# Reading a nanobody interface on an Arm DNA-binding domain

The target is an Arm DNA-binding domain-containing protein from Cytophagales, and the binder is a nanobody. The structures here are all models, so every effect on binding is a prediction and none is a measurement.

Target sequence: MASIDVLLYTSKVLKNGEHPIMVRLIKDRKPKYISVGMSCSKAMWDDKKNLPAKKHPLATEMIIKIERTKTDARRLLMQLEDEKASFTAEEFTKKLKNQVNV

Starting nanobody: EVKLVESGGGLVQPGGSLRLSCAASGSISDFIVMGWYRQTPGKQRDLVADIHRAGYTKYGDSVKGRFTISRDNTKNTVYLQMNSLKPEDTAVYYCYGESLGNNVYWGQGTQVTVSS

This is the structural model for those sequences.
């Protein structure tokens, strides 16, 4: 069973002091993380909603990018499940990055 | 219970047009994304088009420039205008919806056949 979610990855601190916004894949109880390509401070992040706070100057852009990234990840997961009965989180992460870069 | 209902499929000649509609019914009204996938026998479902609640669209490569997706958020309805139809567009077209609660919904599918 696999699930896809989004969170602020506070274990990593970027040069600007912010944290990357990540898509989290959980498969076979093992998480993997993929950057959404944006960052946010902890103070400007709403932990209850897993979204930037409404007061964040880029909140609308961030929410759209988060929502789009989750939808694209769900589409890839669907394609992988249709093709094969099993795959690893590493395989999923690689395919997602390739689709984003192409 | 949420239900997606497609309409507008059918038989059309090459070069023709069709307009697909998909309406959401039931208790849920907040879709982040609505859209269309298509499937031919023996193949996986492929993205045709989707549209984010903010109006941003994405199209499959084979339909860009020929198909247009739109949505009416007040009716929870998504539309697909299909122009310049080709025989390779023949497929079952499935409505797709993704809610704020991370739930995914599929319609039952509508057949589109492009043939003389």
């Amino acid at each position: 069973m696999a699930s896809i979610d989004v969170l602020l990855y506070t274990s990593k601190v970027l040069k600007n002091g912010e944290h990357p916004i990540m898509v989290r894949l959980i498969k076979d109880r093992k998480p993997k993380y993929i950057s959404v390509g944006m960052s946010c401070s902890k103070a400007m992040w709403d932990d209850k909603k897993n979204l930037p706070a409404k007061k964040h100057p880029l909140a609308t852009e961030m929410i759209i990018k988060i929502e789009r990234t989750k939808t694209d990840a769900r589409r890839l997961l669907m394609q992988l499940e249709d093709e094969k009965a099993s795959f690893t989180a590493e395989e999923f992460t690689k395919k997602l990055k390739n689709q984003v870069n192409v | 219970e949420v239900k997606l209902v497609e309409s507008g499929g059918g038989l059309v000649q090459p070069g023709g047009s069709l307009r697909l509609s998909c309406a959401a019914s039931g208790s849920i009204s907040d879709f982040i994304v609505m859209g269309w996938y298509r499937q031919t026998p023996g193949k996986q479902r492929d993205l045709v088009a989707d549209i984010h609640r903010a109006g941003y669209t994405k199209y499959g490569d084979s339909v860009k420039g020929r198909f247009t997706i739109s949505r009416d958020n007040t009716k929870n309805t998504v539309y697909l205008q299909m122009n310049s139809l080709k025989p390779e567009d023949t497929a079952v077209y499935y409505c797709y919806g993704e809610s704020l609660g991370n739930n995914v919904y599929w319609g039952q599918g509508t057949q589109v056949t492009v043939s003389s």

Numbering runs sequentially along each chain, not by an antibody scheme. Residues belong to the nanobody unless marked as the target's.

The starting design lies against a helical face of the target. In CDR2, H52, A54 and Y56 rest on target I64, while H52 also packs against and hydrogen-bonds to target E67. D50, R53 and K58 form salt bridges with target R68, E67 and D72, respectively. CDR1 touches target E67 and T71, CDR3 reaches target K70, T71 and R74, and the framework covers target R75, M78 and Q79.

Each new design is made from the working design, the best so far, and compared with it.

## CDR2 around target I64, E67 and R68

Problem: In what direction, if any, would Y56W with E98A move binding?

Solution: Sharply downward, by prediction. Y56 lies on target I64, and CDR3's E98 makes a hydrogen bond to target T71 and a salt bridge to target R74. Alanine can make neither, and tryptophan adds bulk. The variant has no reliable modelled pose, and either mutation could be responsible.

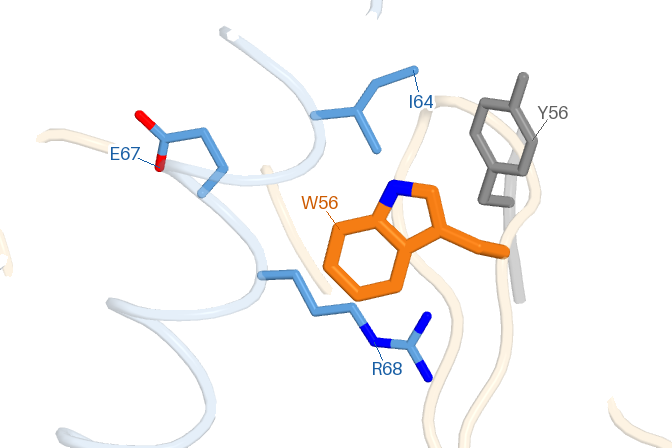
Y56W beside target I64, E67 and R68, with the old side chain gray, the new one orange and target residues blue. The close-ups each come from a single predicted structure, whose polar contacts are dashed; the text goes by what most predictions agree on, which may be fewer bonds.

Problem: Does the H52F variant bind less well than the working design?

Solution: Yes, it is predicted to bind far less well. Phenylalanine keeps a ring but cannot supply histidine's hydrogen bond to target E67. No convincing pose emerges, perhaps because the larger ring fits poorly.

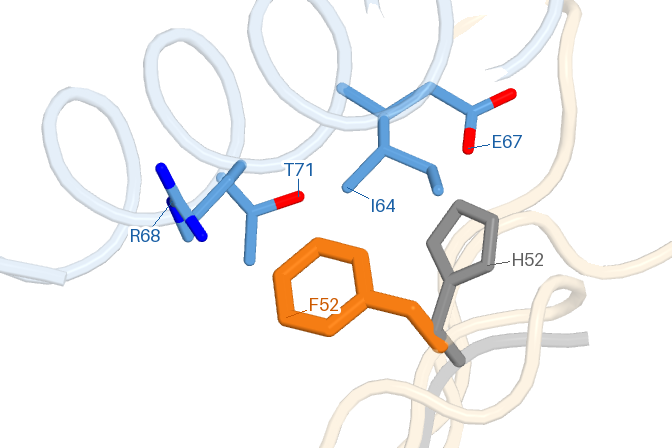
H52F with target I64, E67, R68 and T71.

Problem: What's the verdict on H52I with Y56H?

Solution: Favourable, with a large predicted gain. I52 gives up the hydrogen bond to target E67 but extends its packing from target I64 and E67 to R68. H56 stays on target I64 and adds backbone and side-chain hydrogen bonds to target R68. The backbones of R53 and A54 now bond to target E67, and Q44 bonds to the backbone of target Q79, although Y37 leaves target M78 and E98 loses its bond to target T71. CDR2 appears to seat more snugly. Both mutations enter the working design and share the credit.

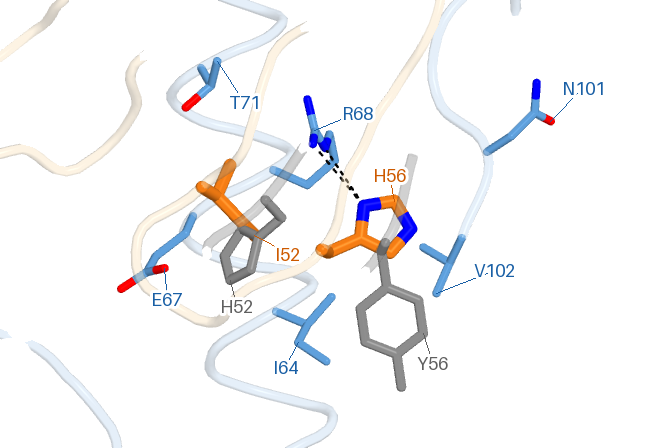
H52I and Y56H with target I64, E67, R68 and T71.

Problem: Is I52N worth synthesizing if the goal is tighter binding?

Solution: No, it is expected to bind far worse, and it finds no dependable pose. Asparagine is near isoleucine in size, but its polar amide is probably a poor partner for target I64 and the hydrocarbon stems of target E67 and R68.

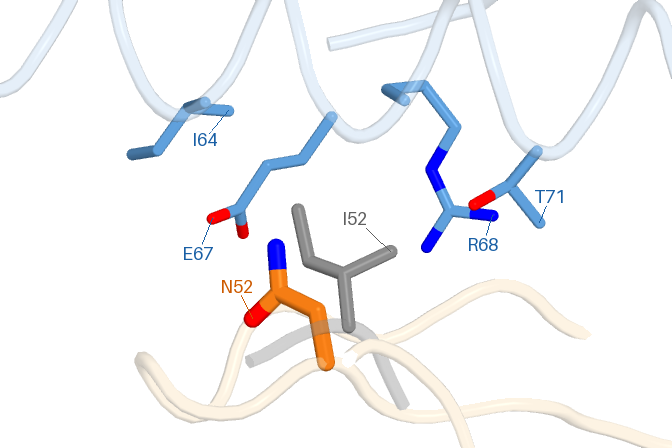
I52N, laid onto the working design's pose, with target I64, E67, R68 and T71.

Problem: Is D50G with I52M expected to keep, gain or lose binding?

Solution: It is likely to lose a great deal. In the working design, D50 forms salt bridges with target R68 and R75. Glycine removes that charge, while methionine replaces the branched I52 with a flexible chain. The pose becomes uncertain, and the two effects cannot be separated.

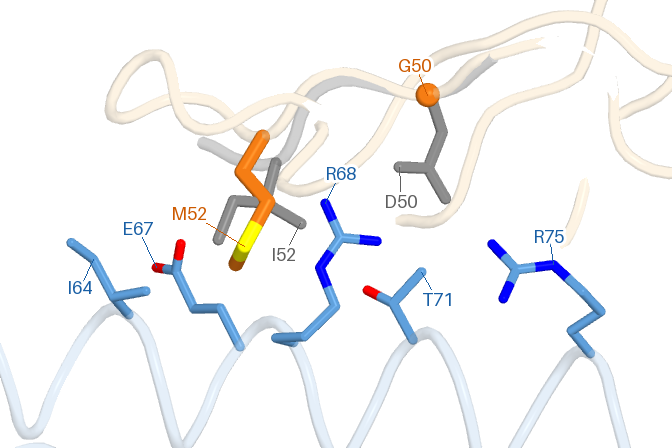
D50G and I52M, laid onto the working design's pose, with target I64, E67, R68 and R75.

Problem: Which way, if any, would I52L with H56Y move binding?

Solution: Steeply downward in the model. L52 still meets target E67 and R68 but no longer I64. Y56 lies on target I64 without histidine's hydrogen bonds to target R68. The bonds from A54 to target E67 and from Q44 to target Q79 also go. Either mutation may unsettle the loop.

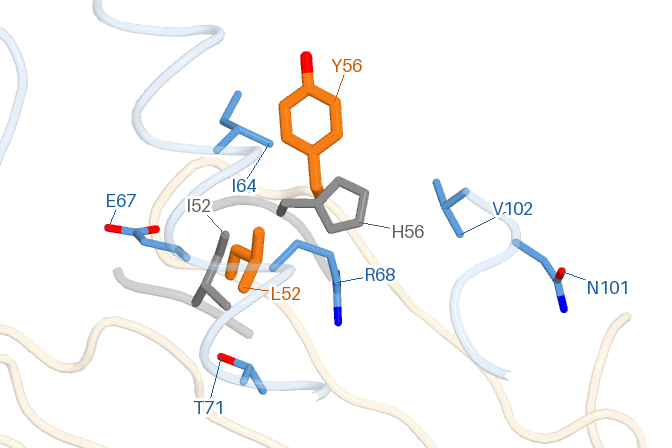
I52L and H56Y with target I64, E67, R68 and T71.

Problem: Does H56N bind less well than the working design?

Solution: Yes, less well by prediction. Asparagine keeps both the packing on target I64 and the hydrogen bonds to target R68, so the contacts do not explain the drop. Histidine's small ring may simply fill the space better.

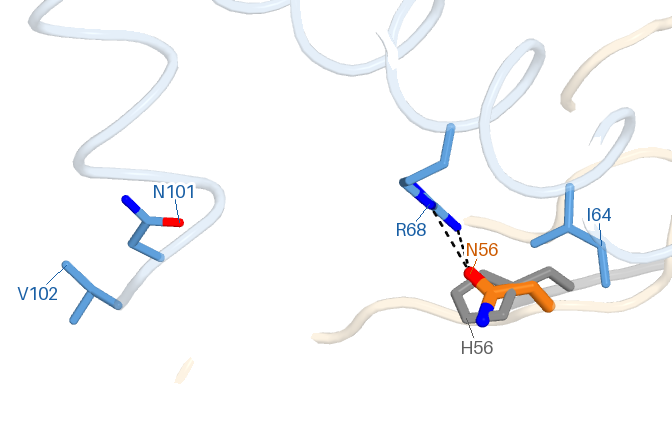
H56N with target I64 and R68.

Problem: What's the verdict on I52F?

Solution: Unfavourable, with much weaker predicted binding. A rigid ring replaces the isoleucine that nestles among target I64, E67 and R68, and no trustworthy pose results. Phenylalanine fares poorly here in both backgrounds, which suggests that shape matters as well as hydrophobicity.

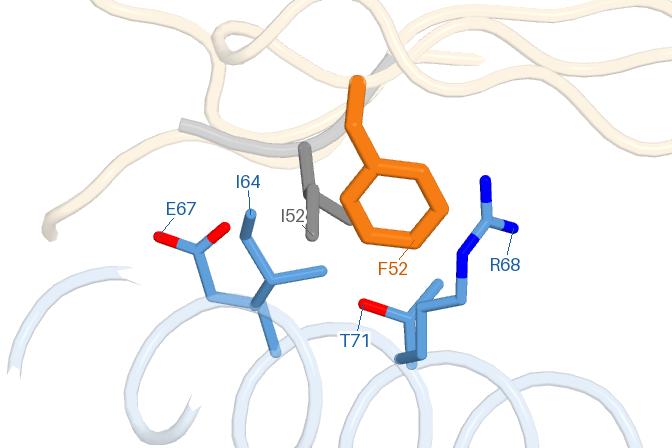
I52F with target I64, E67, R68 and T71.

## The charged patch at target R68, D72 and R75

Problem: Is K58V worth making for tighter binding?

Solution: No, it probably binds worse, going by the model. Valine keeps lysine's packing on target R68 and removes a positive charge near target R75, but forfeits the salt bridge to target D72. H56 gains packing on target R68, while Q44 loses its bond to target Q79. The salt bridge seems to be worth more than the relief from repulsion.

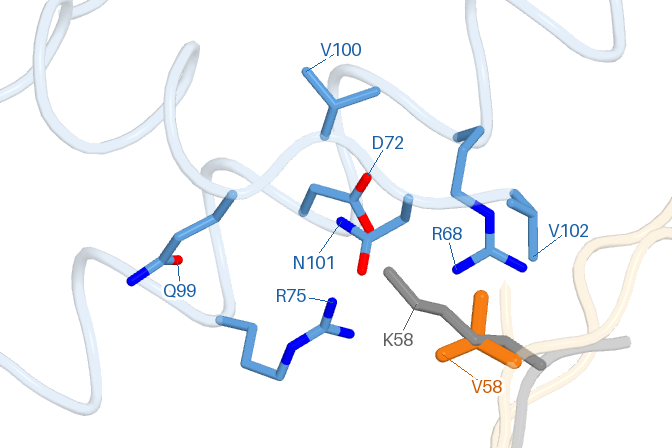
K58V with target R68, D72 and R75.

Problem: Should A54Y with K58R keep, gain or lose binding?

Solution: A heavy loss is predicted. Y54 reaches target T60 and I63 but lacks alanine's backbone bond to target E67. R58 keeps the bridge to target D72 and bonds to target T71, yet brings its charge close to target R68. The nanobody shifts, gaining some packing but breaking the D50 bridge to target R75 and the R53 backbone bond to target E67. Either larger side chain could drive the shift.

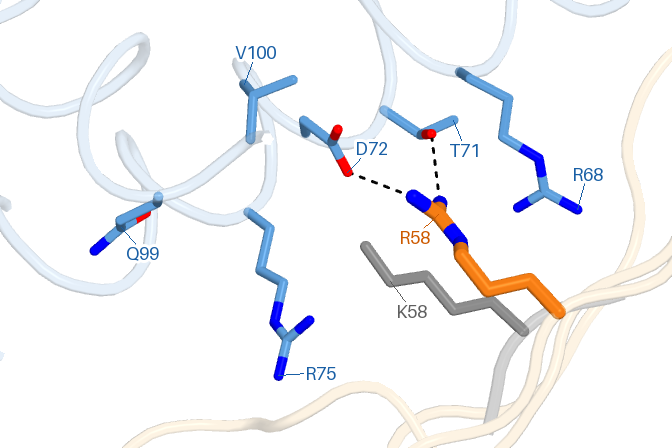
K58R with target R68, T71, D72 and R75.

Problem: In what direction, if any, would D50W move binding?

Solution: Far downward, the model suggests, with no settled pose. A bulky neutral ring replaces the small acid that bridges target R68 and R75. Lost charge pairing and crowding are both plausible causes.

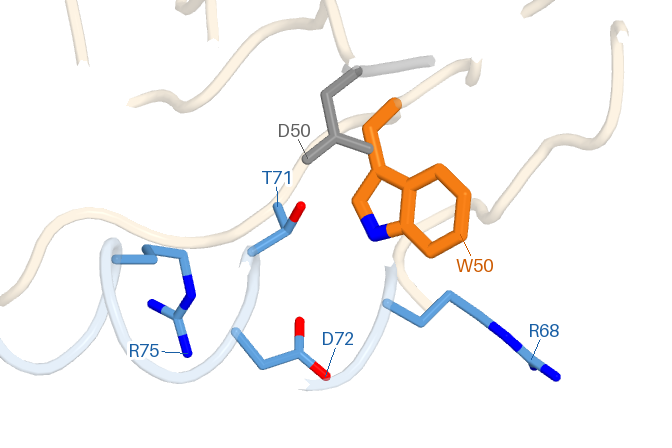
D50W with target R68, T71, D72 and R75.

## CDR3 and the neighbouring loops

Problem: Does Y96W bind less well than the working design?

Solution: Yes, predicted binding is weaker. Y96 in CDR3 rests on target M78, and tryptophan extends that contact to target R74. Y37 and H56 also gain packing, but the hydrogen bonds from Q44 to target Q79 and from the R53 backbone to target E67 disappear. The larger ring may nudge the nanobody out of its preferred seat.

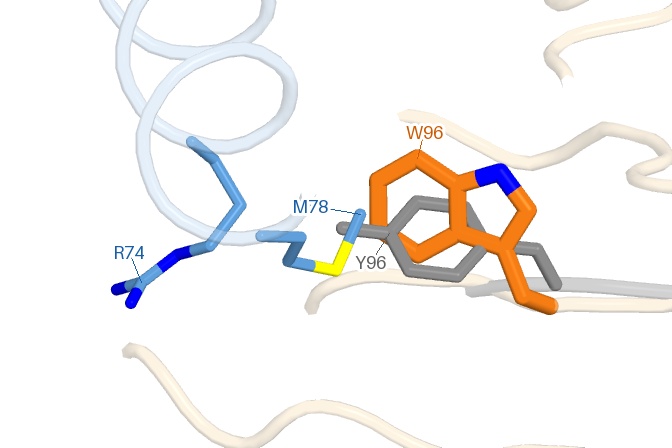
Y96W with target R74 and M78.

Problem: What's the verdict on D50F with Y96L?

Solution: Strongly unfavourable by prediction, and no pose can be assigned with confidence. Phenylalanine cannot form D50's salt bridges to target R68 and R75, and leucine removes the ring lying on target M78. The result fits the other replacements of D50, but says little about Y96L alone.

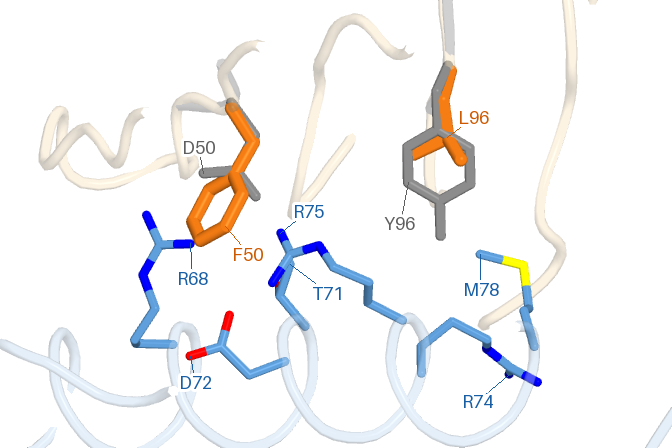
D50F and Y96L, laid onto the working design's pose, with target R68, R74, R75 and M78.

Problem: Is I52M with L100A worth synthesizing for tighter binding?

Solution: No, it is expected to bind much worse. Position 100 in CDR3 only grazes target K70, as either leucine or alanine. M52 keeps target E67 and R68 but loses I64, and the backbone bonds from R53 and A54 to target E67 vanish, as does Q44's bond to target Q79. These losses point toward I52M, though it is not tested alone.

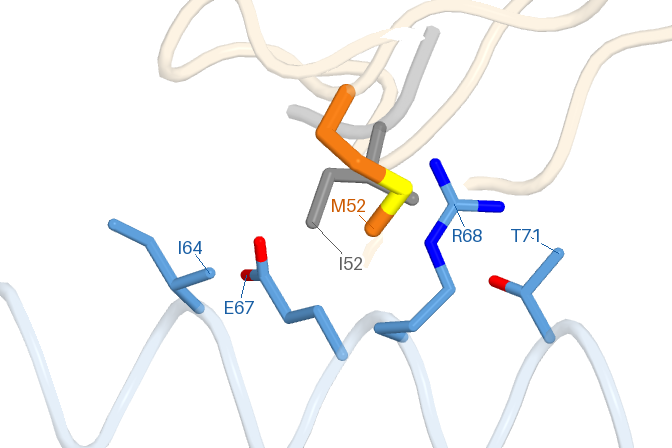
I52M with target I64, E67, R68 and T71.

Problem: Is I32L expected to keep, gain or lose binding?

Solution: It is likely to gain binding. In CDR1, leucine lies against target E67 and K70 just as isoleucine does. N102 moves its hydrogen bond from target K70 to target R74, and Q44 loses its bond to target Q79. These changes do not clearly explain the gain, although leucine's different branching may ease the fit. I32L joins the working design.

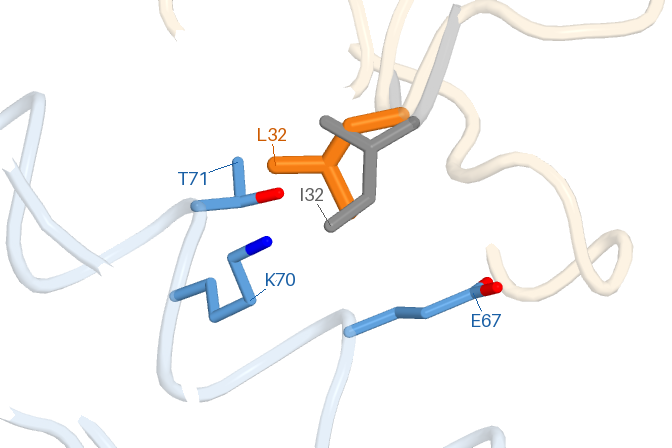
I32L with target E67, K70 and T71.

Problem: Which way, if any, would E98W with L100Y move binding?

Solution: Well downward, as modelled. W98 lies against target K70 and R74 but cannot keep glutamate's salt bridge to the latter. Y100 bonds to target E67, where leucine has no stable contact, and R45 gains a bridge to target D82. However, N102 loses its hydrogen bonds to target D5 and the backbone of target I4. Together, the rings seem to cost CDR3 more than they add.

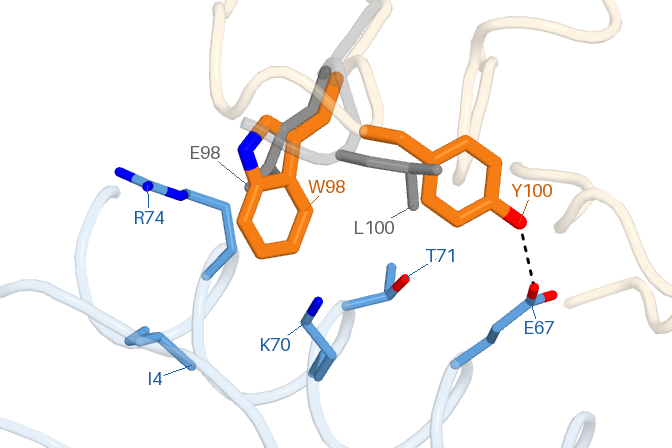
E98W and L100Y with target I4, E67, K70 and R74.

Problem: Does A54N bind less well than the working design?

Solution: Yes, far less well in the prediction. Asparagine still touches target I64, but the backbone bonds from positions 53 and 54 to target E67 are lost. L32 and V33 leave target K70 and T71, and E98 comes near the like charge of target E67. New framework packing does not compensate. The larger side chain probably keeps CDR2 from lying close.

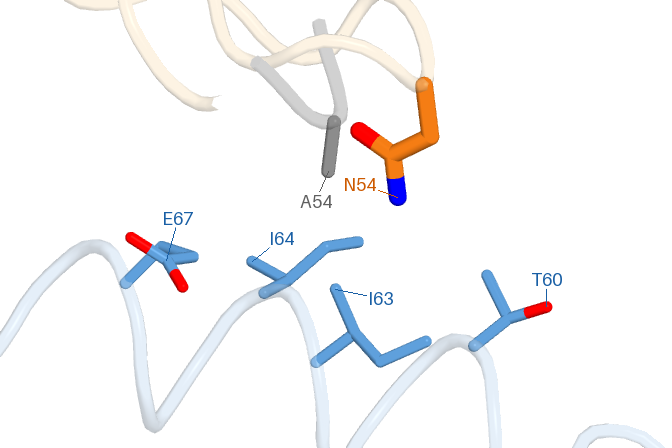
A54N with target T60, I63, I64 and E67.

## What this target wants from a binder

The best design carries I32L, H52I and Y56H. It has a confidently modelled interface and is predicted to bind far better than the start.

Final nanobody: EVKLVESGGGLVQPGGSLRLSCAASGSISDFLVMGWYRQTPGKQRDLVADIIRAGHTKYGDSVKGRFTISRDNTKNTVYLQMNSLKPEDTAVYYCYGESLGNNVYWGQGTQVTVSS

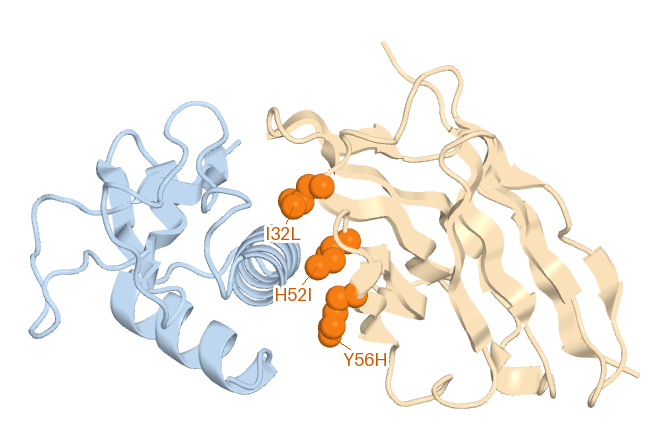
The final complex, with the target pale blue, the nanobody pale orange and side chains that differ from the start as orange spheres.

The predictions favor a closely fitted CDR2 over target I64, E67 and R68. That means compact, branched isoleucine at 52, small alanine at 54, and histidine at 56 to combine packing with hydrogen bonding. This arrangement lets the backbone at 53 and 54 bond to target E67.

They also favor matched charges: D50 for target R68 and R75, K58 for target D72 and, on less direct evidence, E98 for target R74. At the edges, leucine is preferred to isoleucine at 32, and tyrosine to tryptophan at 96. Y37, L47 and W106 cover target R75 and M78, but are never varied.

The changes to avoid, by these predictions, are phenylalanine or asparagine at 52, larger side chains at 54, and trading a salt bridge for hydrophobic surface. Extra contacts from a bigger residue are no guarantee of a better fit.